Student: The target is an RWP-RK domain-containing protein from Artemisia annua, with this sequence: MEYSKRTIKQYFHMPIKQAAKELNVGIATLTCNCRNVGIHRWPYRKLKSIQTLIDYLQVENGGAQPEKNKREILKELKEEKRQMEENPNIQLAITTRQFSQCHFKAMYEK

The starting design is a minibinder with this sequence: QSFEDLVLYPDMFEEDEDVIYAGIEVIEKDPSLLPVVRELLRRYGFERDPEFFNAFSRAVRRGDREAVIRELREKLRRL

In silico complex, binder last:
């Protein structure tokens, strides 16, 4: 059984194992189906990481960043999420550069 | 559909158990692909468990499908 790209995209918000179960196919079969329709990466964990940062920054005091920088970072995160949802094959260079190991994750003080 | 291509795109599997499940599925559907499954597991870092990976690889080299599945299921239990 082979699904269209449009159908598979609806499952990017869950782990690939869960998607395979809901589509009633094996994980290897779903992976091959994805490649056949141009999906080379499963984006769930990356999308979830982006959304977690968005949610954190939207809390009124969710970070030590100046409010101006917070608004710019939110804009960039929301755009990276949209781009990943449309084309999961892309690399997230903006997120990697701005959230290196010494930035927002380090704001939790260790 | 071509299971040989599973080794080309390392970002499709999120967890080690997903790789093992995929390997078992491939072997059950096409036992001639034991070497493909070995390469899949190698690329996902299973060499870092040499007790498992060496025994698994020996079973692949002798073409012993049942032994390969046994090794995969044993590794799965330990995850």
């Amino acid at each position: 059984m082979e699904y269209s790209k449009r159908t598979i995209k609806q499952y990017f918000h869950m782990p690939i194992k869960q998607a395979a179960k809901e589509l009633n196919v094996g994980i290897a079969t779903l992976t091959c189906n994805c490649r056949n329709v141009g999906i080379h990466r499963w984006p769930y964990r990356k999308l979830k990481s982006i959304q977690t940062l968005i949610d954190y920054l939207q809390v009124e005091n969710g970070g030590a960043q100046p409010e101006k920088n917070k608004r710019e970072i939110l804009k960039e995160l929301k755009e990276e999420k949209r781009q990943m949802e449309e084309n999961p094959n892309i690399q997230l260079a903006i997120t990697t550069r701005q959230f290196s190991q010494c930035h927002f994750k380090a704001m939790y003080e260790k | 559909q071509s299971f040989e291509d599973l080794v080309l795109y390392p970002d499709m599997f999120e967890e080690d158990e997903d790789v093992i499940y995929a390997g078992i599925e491939v072997i059950e559907k096409d036992p001639s692909l034991l070497p493909v499954v070995r390469e899949l597991l190698r690329r996902y870092g299973f060499e870092r468990d040499p007790e498992f990976f060496n025994a698994f690889s020996r079973a692949v080299r002798r073409g012993d499908r049942e032994a390969v599945i046994r090794e995969l299921r044993e590794k799965l239990r330990r995850l």

Tutor: All the structures and binding effects that follow come from computation, not from measurement.

Student: Is predicted binding to the target diminished in the Glu14Thr variant?

Tutor: Yes, greatly diminished. In the starting design, our template, Glu14 sits in a loop against the target's Pro15, Tyr44 and Arg45. Its side chain hydrogen-bonds to the backbone of target Ile16, and its own backbone bonds to Arg45. With threonine, no reliable complex is predicted. Threonine is shorter and uncharged, so it probably cannot replace that carboxylate.

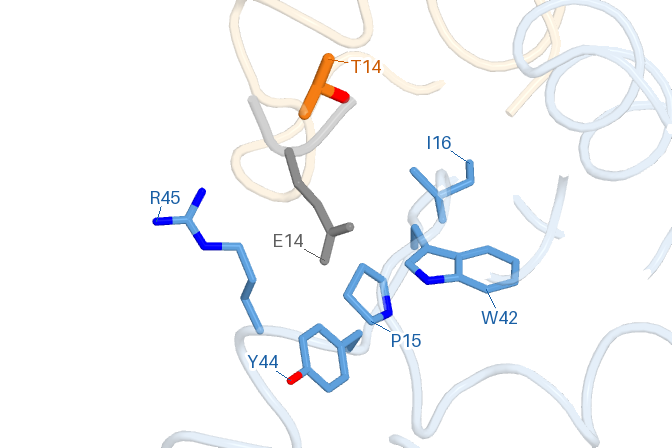
Glu14Thr overlaid on the template's pose near target Pro15, Ile16 and Arg45, with the old side chain gray, the new one orange and target residues blue. The close-ups each come from a single predicted structure, whose polar contacts are dashed; the discussion ignores those that don't recur across predictions.

Student: If Leu6Val/Met12Leu/Glu14Leu/Glu25Thr were the only difference from the template, would predicted binding remain the same?

Tutor: No, it would fall sharply. The template's Leu6 rests on the target's Ala28, Thr31 and Cys32, and its Met12 lies among target Thr31, Cys34, His40, Arg41 and Trp42. Glu25, in the binder's first helix, hydrogen-bonds to the target backbone at Ile27, Ala28 and Thr29. The variant finds no convincing placement. Losing both glutamates is a plausible cause, but the four effects cannot be separated.

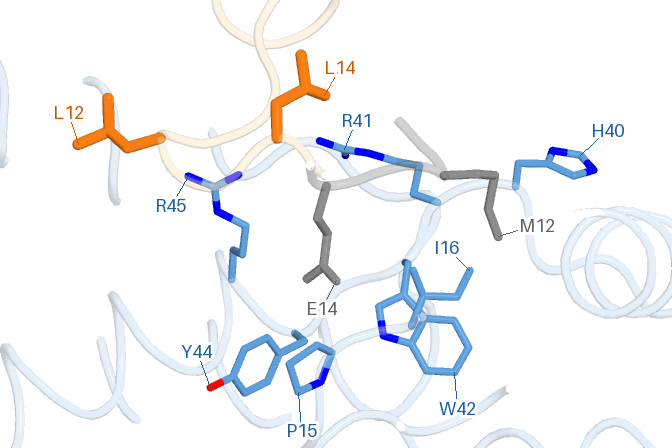
Met12Leu and Glu14Leu overlaid on the template's pose, with target Ile16, His40, Trp42 and Arg45.

Student: What's Gln1Tyr/Met12Phe/Ala22Ile/Glu25Phe likely to do to binding?

Tutor: Likely diminish it severely, and the modelled arrangement becomes uncertain. In the template, Gln1 hydrogen-bonds to target Thr29, and Ala22 touches target Ala28. All four replacements add bulk, which may crowd the interface, and phenylalanine cannot make the side-chain hydrogen bonds of Glu25.

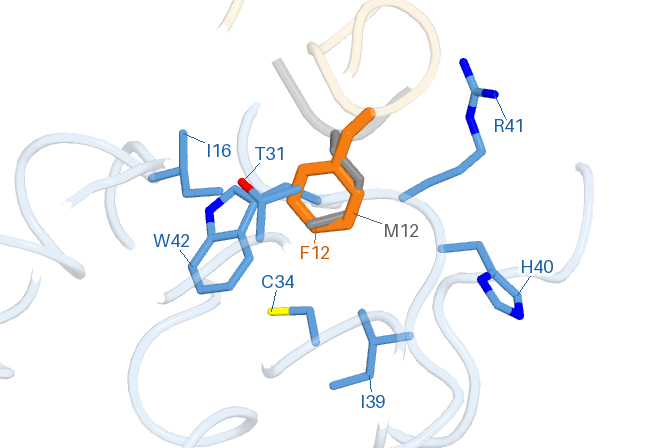
Met12Phe beside target Thr31, Cys34, His40 and Trp42.

Student: True or false: Leu8Tyr strengthens predicted binding to the target.

Tutor: False; it is essentially unchanged. Neither residue keeps steady contact with the target from this loop position. Nearby, binder Tyr9 gains contact with target Thr31 and Cys32 and loses His40, while binder Asp5 leaves target Arg35. These shifts seem to balance out, and the template keeps Leu8.

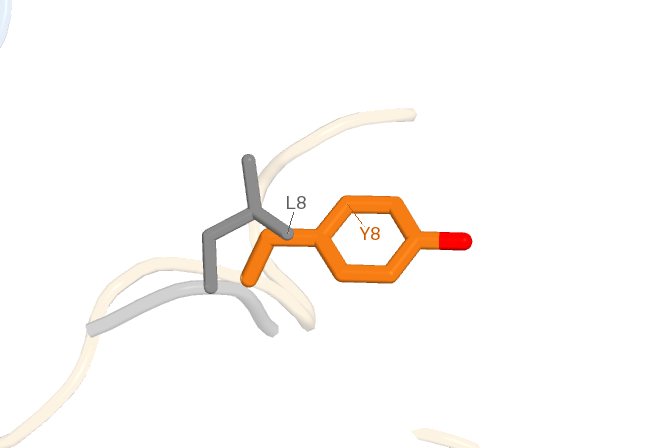
Leu8Tyr, with no target residue close enough to draw.

Student: True or false: the Ala22Ser variant is predicted to bind less tightly than the template does.

Tutor: True, far less tightly. Serine touches target Ala28 just as alanine does. Binder Asp5 loses target Arg35, but that also happens with Leu8Tyr at no apparent cost, so the contacts don't explain the drop. Perhaps this spot needs a small, nonpolar group, and serine is also less favorable in a helix.

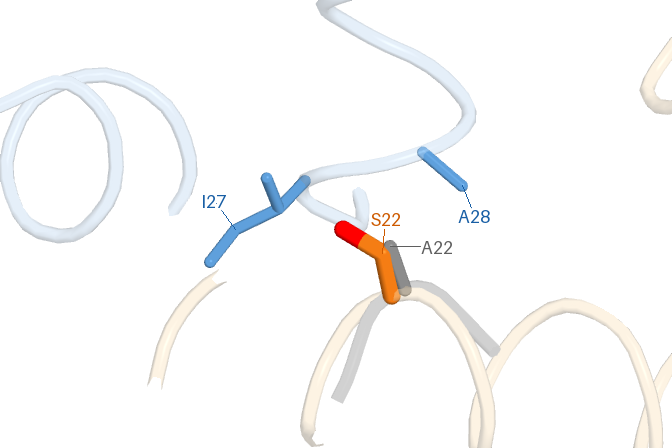
Ala22Ser next to target Ile27 and Ala28.

Student: Is modelled binding diminished in the Gln1Trp/Phe3Tyr/Glu14Gln/Ala22Gly variant?

Tutor: Yes, heavily, and no dependable binding mode emerges. The template's Phe3 lies on target Ala28 and Cys32, where tyrosine would add a hydroxyl, and tryptophan brings a large ring in place of Gln1. Gln14 keeps glutamate's length without its charge, while Gly22 removes the methyl facing target Ala28. Any of these could contribute.

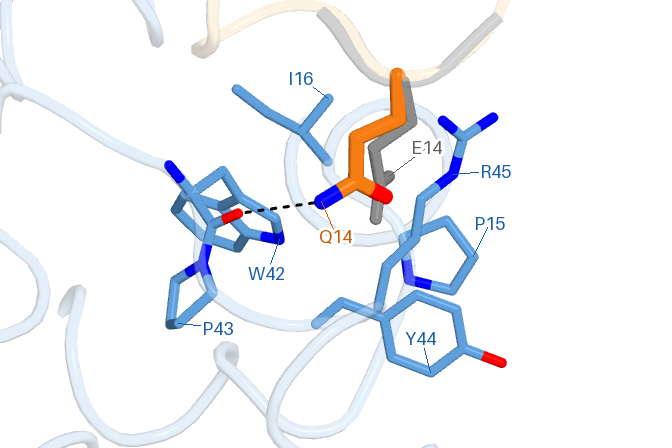
Glu14Gln among target Pro15, Ile16, Trp42 and Arg45.

Student: With Asp5Met/Phe13Met/Glu14Asp/Glu25Asp as the only difference from the template, would predicted binding stay the same?

Tutor: No, it would decrease a great deal, with no trustworthy complex to inspect. In the template, Asp5 touches target Arg35, and Phe13 covers target Ile27 and Thr31. Both aspartates keep the charge but are one carbon shorter, so they may fall short of the target backbone. The two methionines could matter too.

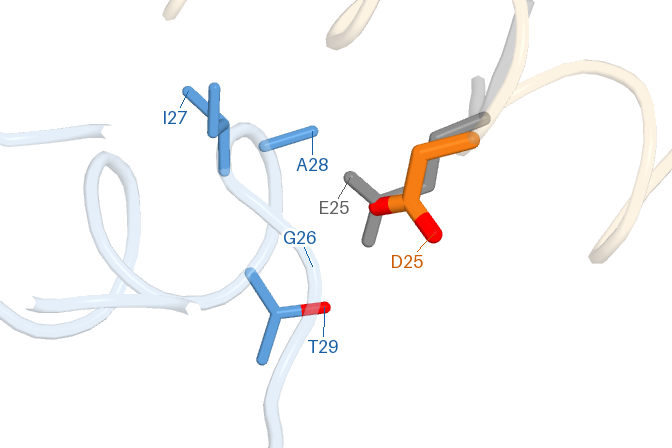
Glu25Asp beside target Gly26, Ile27, Ala28 and Thr29.

Student: What's Leu6Tyr/Tyr9Phe/Glu14Val/Val26Ile likely to do?

Tutor: Likely weaken binding greatly, and the binder's position becomes unclear. The template's Tyr9 lies against target Arg35 and His40, while Val26 only grazes target Ala28. Those two replacements are conservative. I suspect the larger ring at position 6 or the lost carboxylate at 14, though this step isolates neither.

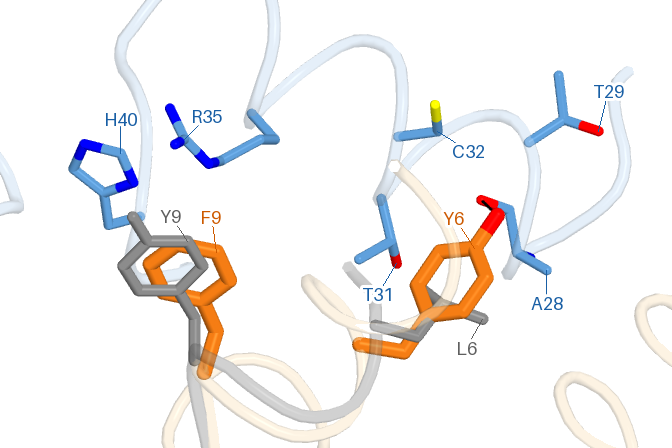
Leu6Tyr and Tyr9Phe near target Thr31, Cys32, Arg35 and His40.

Student: True or false: Leu6Tyr/Met12Lys/Glu14Gln/Glu17Ile is expected to strengthen binding.

Tutor: False; expected binding gets much weaker, without a credible docked structure. Lys12 would bring a positive charge to a largely nonpolar patch next to target Arg41. Binder Glu17, which only brushes target Lys17, loses its charge, as does Glu14. That shift may suit this basic surface poorly, but Tyr6 could share the blame.

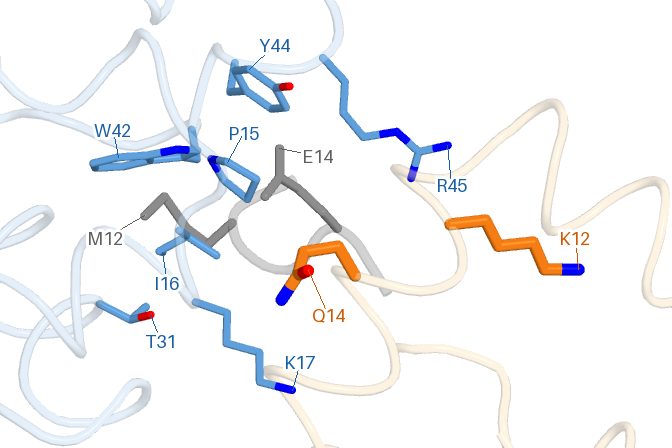
Glu14Gln and Met12Lys overlaid on the template's pose, with target Ile16, Thr31, Trp42 and Arg45.

Student: True or false: the Glu17Asp variant binds less tightly than the template in the predictions.

Tutor: True, and by a wide margin. Yet Asp17 forms a salt bridge with target Lys17, which the glutamate hardly reaches, so the contacts don't account for the result. Aspartate may unsettle the binder's first helix. An added salt bridge does not guarantee a better design.

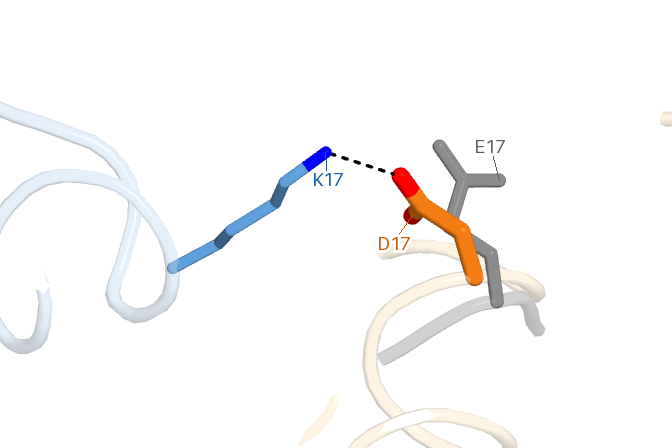
Glu17Asp beside target Lys17.

Student: Is predicted binding diminished in the Glu14Tyr variant?

Tutor: Yes, drastically, and the complex can't be modelled with confidence. Tyrosine has length and a hydroxyl, but is bulky and neutral. Since threonine also fares badly on its own, the site by target Ile16 and Arg45 seems to need glutamate's particular combination of reach and charge.

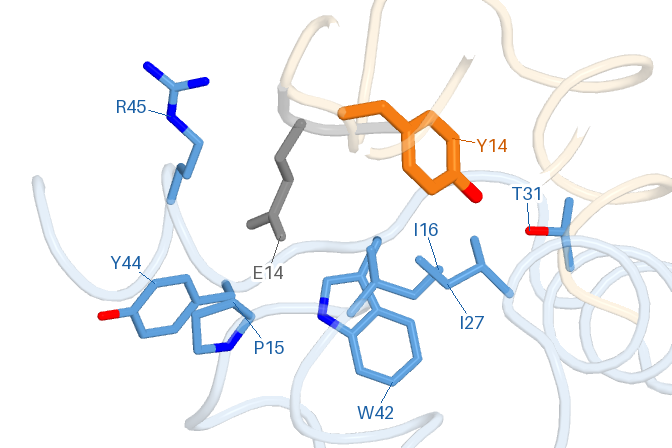
Glu14Tyr overlaid on the template's pose near target Pro15, Ile16, Tyr44 and Arg45.

Student: If Tyr9Thr were the only change to the template, would predicted binding remain the same?

Tutor: No, it would increase. Threonine touches target Arg35 and His40, just as tyrosine does, so these contacts leave the gain unexplained. A compact side chain may let the binder's loop settle more comfortably. This variant becomes the template.

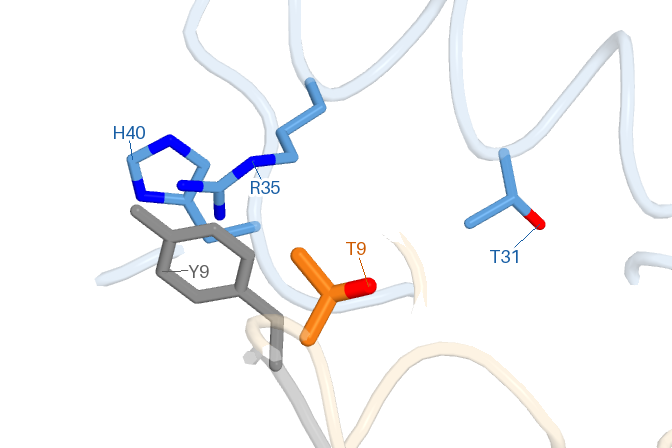
Tyr9Thr with target Thr31, Arg35 and His40.

Student: What's Asp5Asn/Leu8Glu/Met12Leu/Tyr21Glu likely to do to binding?

Tutor: Likely enhance it. Where Asp5 only touches target Arg35, Asn5 also rests on target Cys32 and hydrogen-bonds to its backbone and to target Asn36. Unlike aspartate, an amide can donate hydrogen bonds. Leu8 leans on Arg35 in the current template, whereas Glu8 bonds to it through the binder's backbone. Leu12 keeps methionine's partners and adds target Arg35 and Ile39. In the first helix, Glu21 turns tyrosine's contact with target Lys17 into a salt bridge.

Elsewhere, binder Gln1 gains packing against target Thr29, while binder Phe3, Leu6 and Thr9 lose target Cys32, Thr31 and His40, respectively. No single replacement can claim the credit, and all four enter the template. Met12Leu also appears in the second step, so that loss probably arises from its companions.

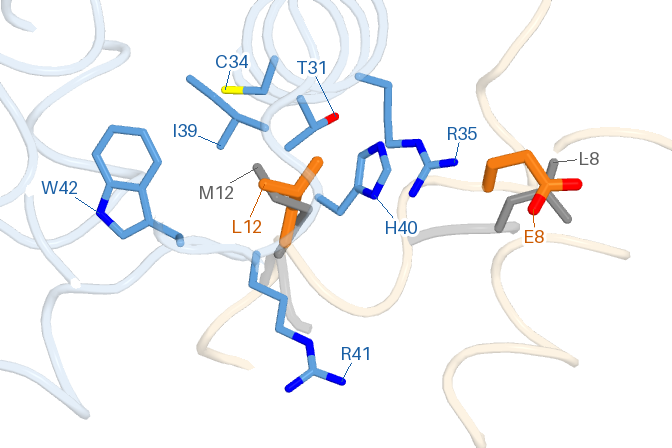
Met12Leu and Leu8Glu beside target Cys34, Arg35, Ile39 and Trp42.

Student: True or false: Ala67Glu strengthens modelled binding.

Tutor: False; it stays about the same. Position 67 is in the binder's fourth helix, and neither residue has a lasting contact with the target. Negative charge this far from the interface seems to add nothing, so Ala67 stays.

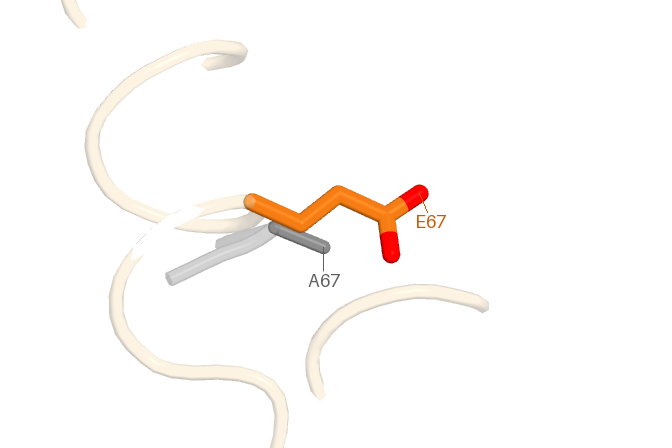
Ala67Glu, with no target residue near enough to show.

Student: True or false: the Asp11Glu variant is predicted to bind less tightly than the template.

Tutor: False; the two are roughly equal. In the starting design, Asp11 forms a salt bridge with target Arg41, but by now this loop residue only skims target His40, Arg41 and Trp42. Glutamate does the same, so its extra length appears to offer little. The template keeps Asp11.

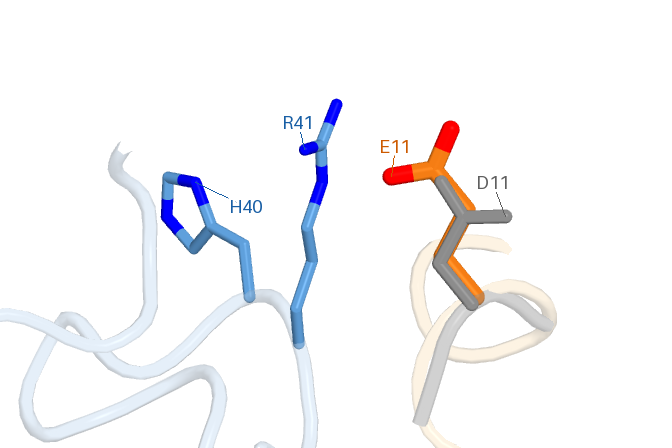
Asp11Glu near target His40 and Arg41.

Student: Is expected binding diminished in the Phe3Gly/Leu12Phe/Glu15Ala/Glu25Tyr variant?

Tutor: Yes, very much, and it has no well-defined place on the target. Gly3 removes the ring lying on target Ala28, and Ala15 cannot keep Glu15's salt bridge with target Arg45. Phe12 may be too large for leucine's niche, and Tyr25 lacks the carboxylate that holds the target backbone. Their separate costs are unknown.

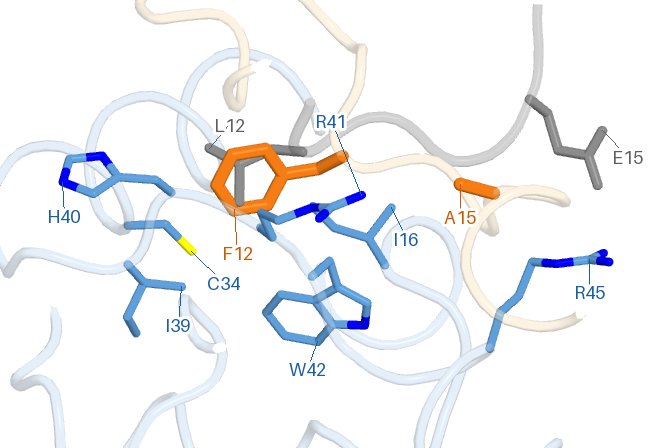
Leu12Phe and Glu15Ala with target Cys34, Ile39, Trp42 and Arg45.

Student: If Asn5Arg/Asp11Glu/Ala22Val/Glu25Arg were the only difference from the template, would predicted binding hold steady?

Tutor: No, it would drop steeply, leaving no reliable complex. Asp11Glu is neutral alone, which points toward the others. Arg5 replaces the amide bonded to target Cys32 and Asn36 with a positive charge near target Arg35. Val22 may crowd target Ala28. Arg25 reverses the charge facing the start of a target helix, where exposed backbone NH groups generally favor an acid.

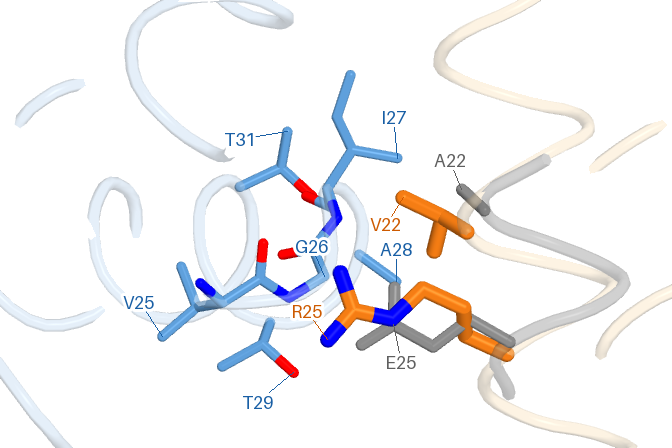
Glu25Arg and Ala22Val overlaid on the template's pose, with target Gly26, Ile27, Ala28 and Thr29.

Student: Which design is best overall?

Tutor: The one carrying Asp5Asn/Leu8Glu/Tyr9Thr/Met12Leu/Tyr21Glu. It is predicted to bind far better than the starting design, with a confidently modelled interface.

Its sequence is: QSFENLVETPDLFEEDEDVIEAGIEVIEKDPSLLPVVRELLRRYGFERDPEFFNAFSRAVRRGDREAVIRELREKLRRL

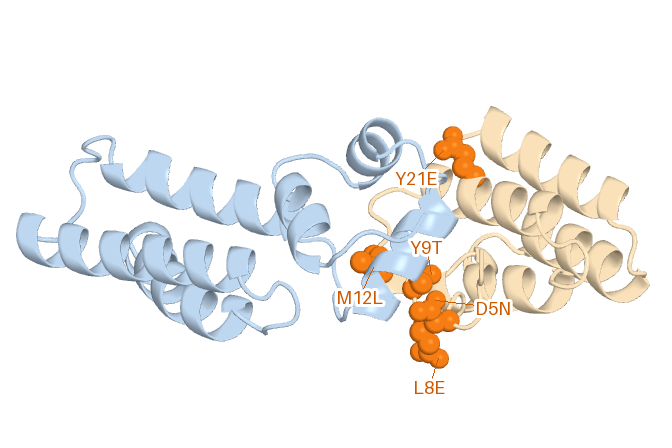
The whole final complex, with the target pale blue, the binder pale orange and side chains that differ from the start as orange spheres.

Student: What does this target want from a binder?

Tutor: The predictions favor glutamates at binder positions 14 and 25, bonded to the target backbone at Ile16 and at Ile27 to Thr29. The evidence is firmer for Glu14, since Glu25 is only ever replaced in groups. They also favor acids beside the target's basic residues, with Glu15 at Arg45 and Glu21 at Lys17.

Nonpolar packing fills the space between. Binder Leu12 sits by target Cys34, Ile39 and Trp42, Phe13 covers target Ile27 and Thr31, Leu6 meets target Cys32, and Phe3 and the small Ala22 meet target Ala28. Around target Arg35, the favored loop has a compact Thr9, an amide at 5 and Glu8, although the last two are supported only as part of a group.

The predictions argue against replacing Glu14, or putting serine at 22 or aspartate at 17. More tentatively, they discourage changing Glu25, adding bulk at 6, 12 or 22, and bringing positive charge to this already basic surface.